A lysine stands on a strand of transcription elongation factor GreA from a Spirochaetota bacterium, where the starting nanobody meets it with an aspartate, a tyrosine and a phenylalanine. All structures and binding outcomes here are computed, not measured.

Target, possibly a single domain: MSGVMILADGLKRLKALVNLLRANRKTDKAAALASRVSFLEAQERSGSKLPRVWPNSYVTVKNLDSGETYGYKLVFPNEADGGKGNISLLTPLGMALIGRERGESFVYNSPGGLVRMVLLDLSNED

Starting nanobody: EVQLVESGGGLVQPGGSLRLSCAASGSISNILFMAWYRQAPGKGRELVAGILSDGRTLYADSVKGRFTISRDNAKNTLYLQMNSLRPEDTAVYYCAFDVRRGPFRVSSAYWGQGTLVTVSS

Numbering is sequential along each chain, and mutations are always in the binder. That lysine, target Lys62, forms a salt bridge with binder Asp98, hydrogen-bonds to Tyr37 and rests against Phe33. Each variant is compared with the baseline, the best design so far.

Q: Is the predicted effect of asparagine in place of Asp54 and glutamine in place of Ala109 enhancing, neutral or detrimental?

A: Neutral, so the baseline stays. Neither original residue has a steady contact. Asn54 only grazes target Arg102, and Gln109 brushes target Lys62 and Gly67. Binder Arg56 gains a salt bridge to target Glu101, without evident benefit.

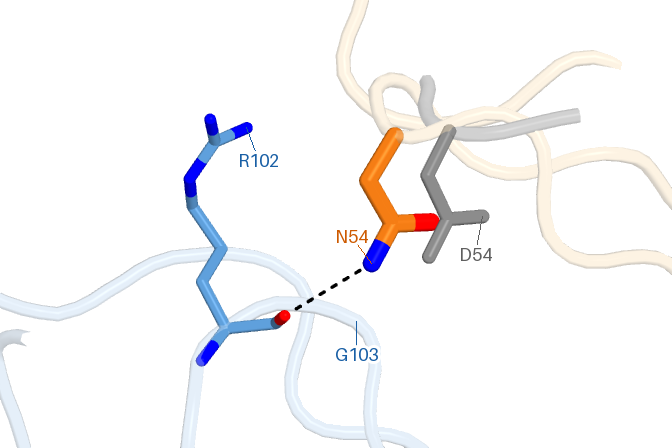
Asparagine in place of Asp54 near target Arg102 and Gly103, with the old side chain gray, the new orange and target residues blue. Throughout, dashed lines are the polar contacts of just the one model drawn; the text goes by what most predictions agree on, which may be fewer bonds.

Q: Is predicted binding preserved with isoleucine in place of both Leu58 and Val106?

A: Yes, essentially, and the baseline stays. Position 58 trades target Leu64 for Val118, one hydrophobic partner for another. Position 106, previously without a steady partner, lies against target Tyr70 and Gly71, to little apparent effect.

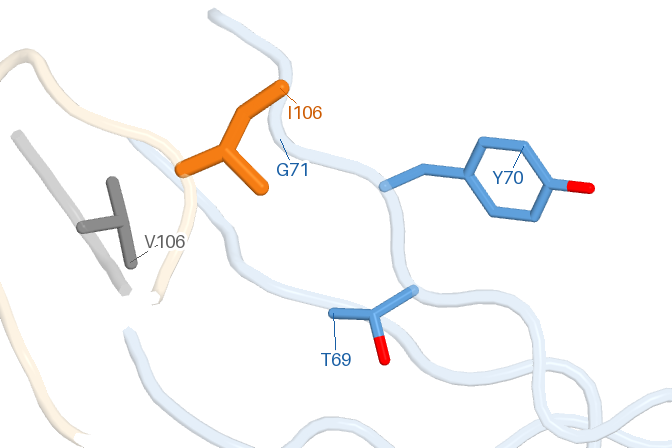
Isoleucine in place of Val106 by target Thr69, Tyr70 and Gly71, with the old binder overlaid on the new pose.

Q: With isoleucine in place of Phe33, threonine in place of Leu52 and tyrosine in place of Arg100, is the modelled complex more or less stable?

A: Much less stable, with no reliable pose. In the baseline, Phe33 covers target Lys62 and Leu120, Leu52 meets target Gly103 and Val118, and Arg100 pairs with target Asp121. Lost packing and a lost charge pair could both contribute.

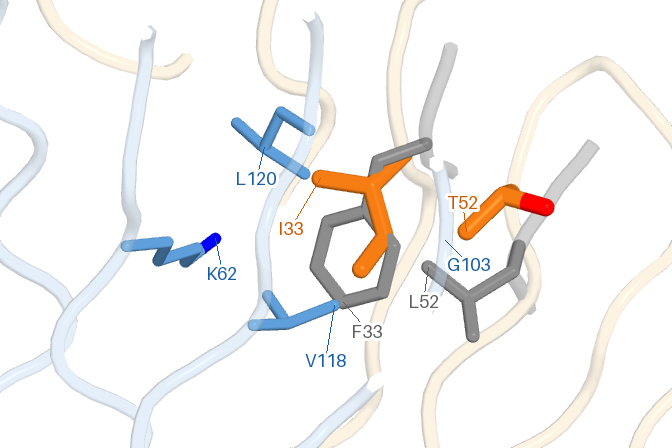
Isoleucine in place of Phe33 and threonine in place of Leu52, with target Lys62, Gly103, Val118 and Leu120.

Q: Phenylalanine in place of Leu58, tyrosine in place of Asp98 and tryptophan in place of Arg100: keep or toss?

A: Toss; predicted binding worsens sharply, and the docking is uncertain. The aromatic rings cannot reproduce the salt bridges to target Lys62 and Asp121, a plausible cause, though extra bulk beside target Leu64 may matter too.

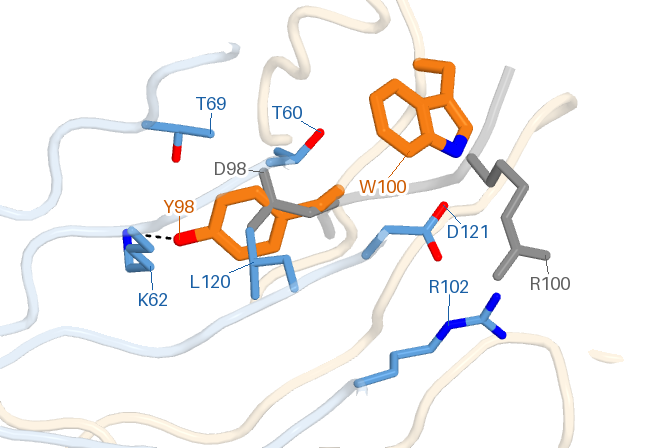
Tyrosine in place of Asp98 and tryptophan in place of Arg100, with target residues including Lys62 and Asp121.

Q: How would you classify the predicted effect of arginine in place of Leu32, histidine in place of Pro103 and asparagine in place of Phe104?

A: Strongly detrimental, leaving no dependable pose. Only Leu32 has a steady baseline contact, against target Asp121. Arginine might seem to suit that acid, so the contacts offer no clear explanation.

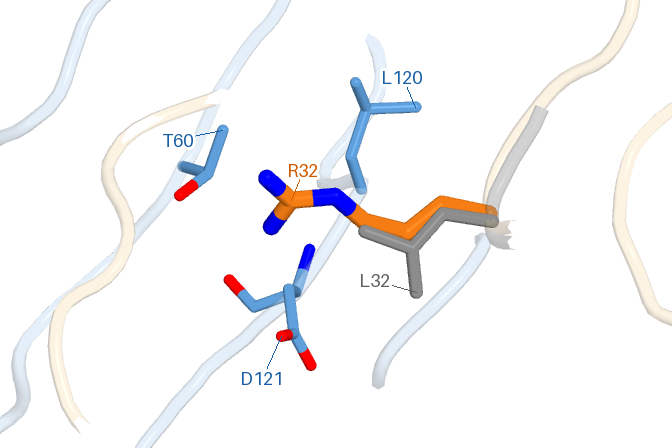
Arginine in place of Leu32, overlaid on the earlier pose near target Thr60, Leu120 and Asp121.

Q: Does predicted binding survive tyrosine in place of Leu52 and alanine in place of Val106?

A: It is reduced, and the binder's placement becomes unreliable. Val106 has no steady partner, so suspicion falls on the tyrosine, which may be too large for leucine's spot against target Gly103 and Val118.

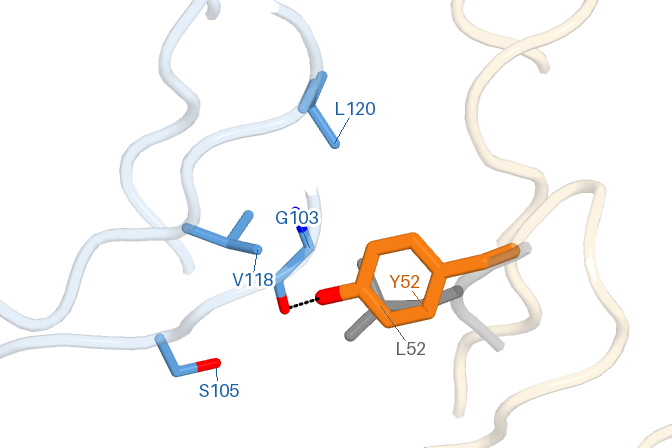
Tyrosine in place of Leu52, with target Gly103, Ser105, Val118 and Leu120.

Q: Would lysine in place of Leu52 and asparagine in place of Asp98 make the modelled complex more or less stable?

A: Far less stable, without a trustworthy pose. Lysine brings charge to a nonpolar contact, while asparagine removes the charge that pairs with target Lys62. Either could be responsible.

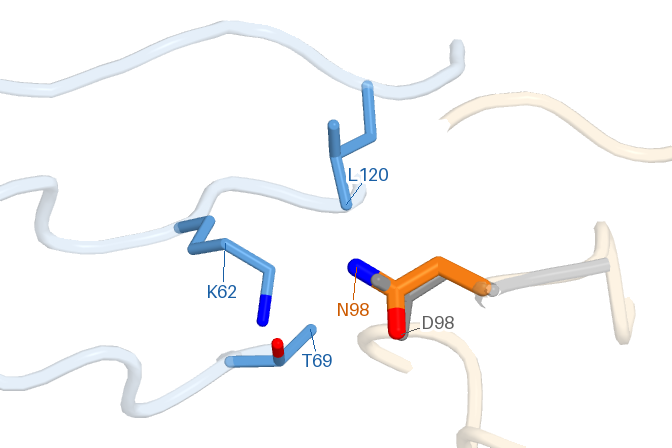
Asparagine in place of Asp98, overlaid on the earlier pose near target Lys62, Thr69 and Leu120.

Q: Tyrosine in place of both Arg100 and Phe104: keep or toss?

A: Either; predicted binding is about unchanged, and the baseline stays. Position 100 loses its bridge to target Asp121 but escapes the like charge of target Arg102. Unlike the loosely placed phenylalanine, Tyr104 nestles against target Tyr58, Lys73, Lys84 and Gly85 and hydrogen-bonds to Asn86. Gains and losses may cancel.

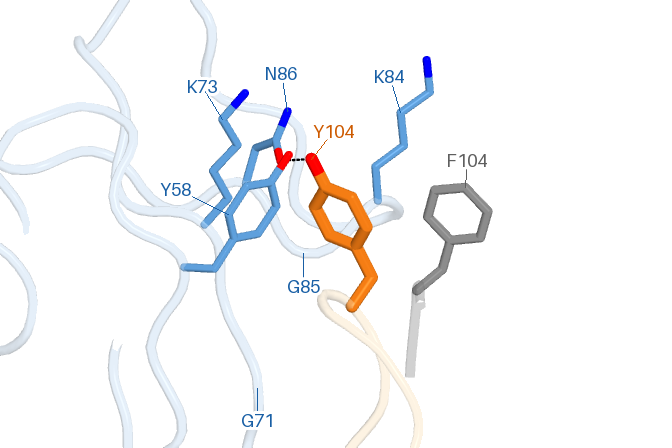
Tyrosine in place of Phe104 by target Tyr58, Lys73, Lys84 and Asn86, with the old binder overlaid on the new pose.

Q: Is asparagine in place of Arg56, with tyrosine in place of Arg100, predicted to be enhancing, neutral or detrimental?

A: Heavily detrimental, with no convincing pose. Arg56 hydrogen-bonds to the backbone of target Gly103, which the shorter asparagine may not reach. Tyr100 is tolerated alongside Tyr104, but could be costly without it.

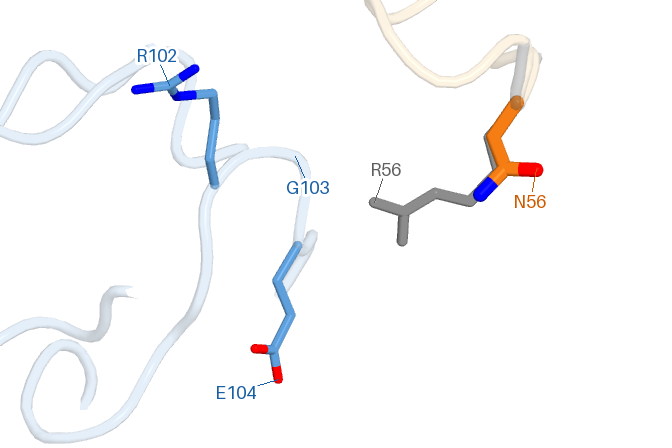
Asparagine in place of Arg56, overlaid on the earlier pose near target Arg102, Gly103 and Glu104.

Q: Is predicted binding preserved with alanine in place of Leu52, methionine in place of Leu58 and histidine in place of Pro103?

A: Yes, essentially, so the baseline stands. Ala52 keeps target Gly103 but loses Val118, which Met58 now reaches along with Leu64, perhaps compensating. His103 finds no steady partner. Binder Arg56 shifts from target Gly103 to Glu101 and Glu104.

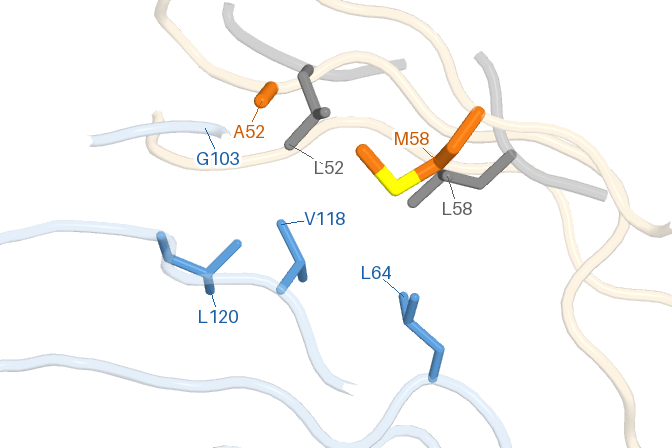
Methionine in place of Leu58 and alanine in place of Leu52, with target Leu64, Gly103, Val118 and Leu120.

Q: With valine in place of Leu52 and tyrosine in place of Phe104, is the modelled complex more or less stable?

A: More stable, and this becomes the baseline. Val52 keeps target Gly103 and exchanges Val118 for Leu120, while Tyr104 settles against target Tyr58. Binder Arg56 swaps its backbone hydrogen bond for a salt bridge to target Glu101. Compact hydrophobic packing and ring contact may both help.

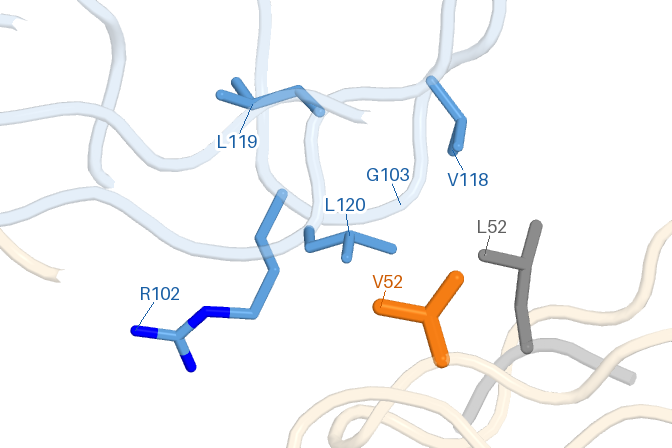
Valine in place of Leu52, with target residues including Gly103, Val118 and Leu120.

Q: Glutamate in place of Arg105 and glycine in place of Val106: keep or toss?

A: Keep; predicted binding improves greatly, giving a new baseline. Arg105 gives up contacts with target Tyr58, Thr60 and Ser123, yet Glu105 merely brushes target Gly71, and Gly106 makes only glancing contacts. Direct contacts therefore explain little. Glycine's flexibility may let the CDR3 loop settle, since Tyr104 gains target Lys84 and Gly85.

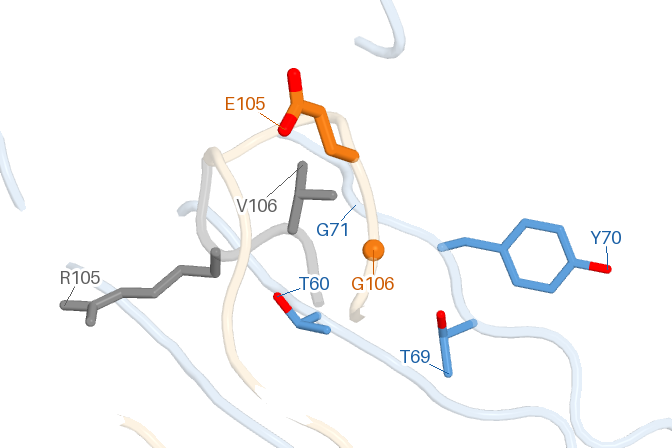
Glutamate in place of Arg105 and glycine in place of Val106 by target Thr60, Thr69, Tyr70 and Gly71, with the old binder overlaid on the new pose.

Q: How would you classify the predicted effect of isoleucine in place of Pro103 and leucine in place of Tyr104?

A: Strongly detrimental. Both still touch target Tyr58, and Leu104 reaches target Tyr72 and Lys73, but it loses Lys84, Gly85 and the hydrogen bond to Asn86. The missing ring and hydroxyl are likely causes, though losing proline's rigidity may contribute.

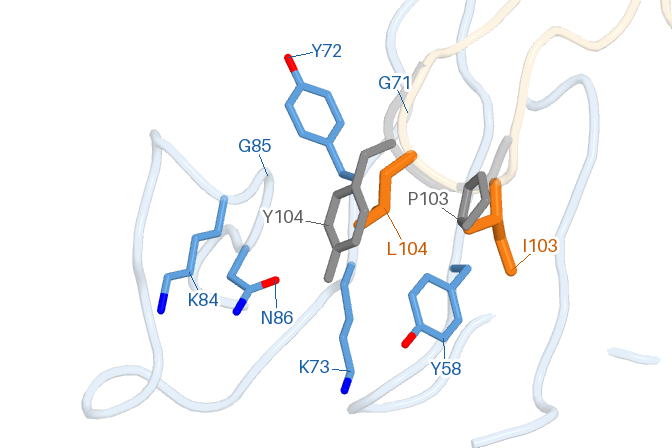
Leucine in place of Tyr104 and isoleucine in place of Pro103, with target residues including Tyr58, Lys73 and Asn86.

Q: Is predicted binding preserved with asparagine in place of Asp54, threonine in place of Ser107 and aspartate in place of Ser108?

A: Preserved and improved, so all three carry forward. Position 54, already against target Arg102, adds a hydrogen bond to its backbone. Thr107 retains serine's bonds to target Thr69, and Asp108 has no steady partner. Binder Arg100 also leaves target Arg102's like charge. Asn54 brings no gain in the first variant, so credit remains uncertain.

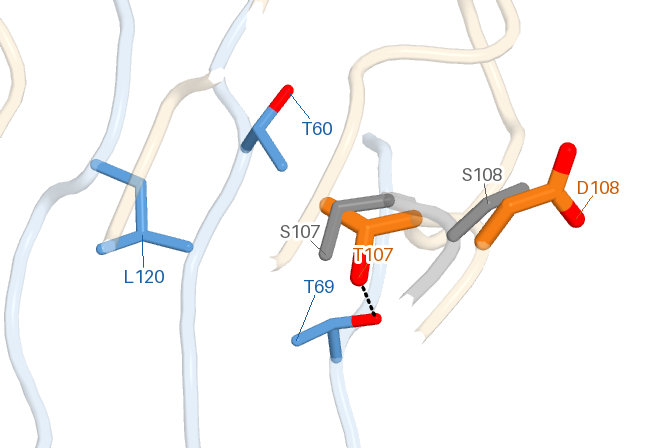
Threonine in place of Ser107 and aspartate in place of Ser108, with target Thr60, Thr69 and Leu120.

Q: Would aspartate in place of Val52, valine in place of Leu58 and asparagine in place of Tyr104 make the modelled complex more or less stable?

A: Much less stable, with no reliable pose. Aspartate puts charge beside target Leu120, valine shortens the reach toward target Leu64 and Val118, and asparagine removes the ring against target Tyr58. All three could hurt.

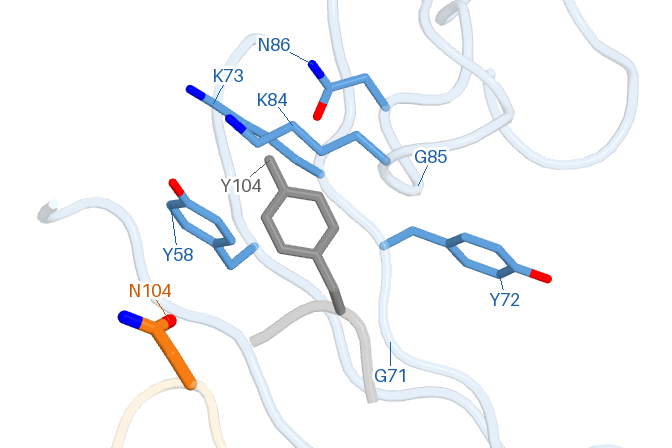
Asparagine in place of Tyr104, overlaid on the earlier pose near target Tyr58, Lys73, Lys84 and Asn86.

The best design carries Val52, Asn54, Tyr104, Glu105, Gly106, Thr107 and Asp108. It is predicted to bind far better than the start, with a confidently modelled interface.

Final nanobody: EVQLVESGGGLVQPGGSLRLSCAASGSISNILFMAWYRQAPGKGRELVAGIVSNGRTLYADSVKGRFTISRDNAKNTLYLQMNSLRPEDTAVYYCAFDVRRGPYEGTDAYWGQGTLVTVSS

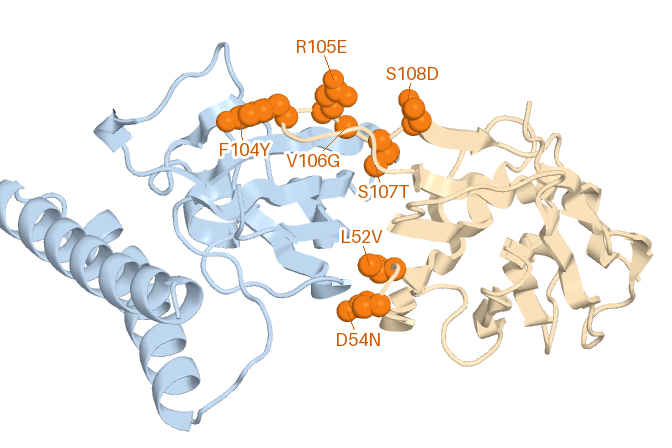
The final complex, with the target pale blue, the binder pale orange and side chains that differ from the start as orange spheres.

The predictions favor keeping Asp98, Tyr37 and Phe33 around target Lys62, with arginines at binder positions 56 and 100 for target Glu101 and Asp121. They favor a compact nonpolar residue at 52 and aliphatic side chains at 32 and 58, covering target Leu64, Val118 and Leu120. Asn54 suits the backbone of target Arg102. In CDR3, they favor Tyr104 between target Tyr58 and Asn86, Glu105 bonding backbone to backbone with target Gly71, glycine at 106, and a hydroxyl at 107 for target Thr69. Although no mutation is tested alone, they argue against bulky, polar or charged residues at 52, removing the charge at 56 or 98, and giving up the ring at 104.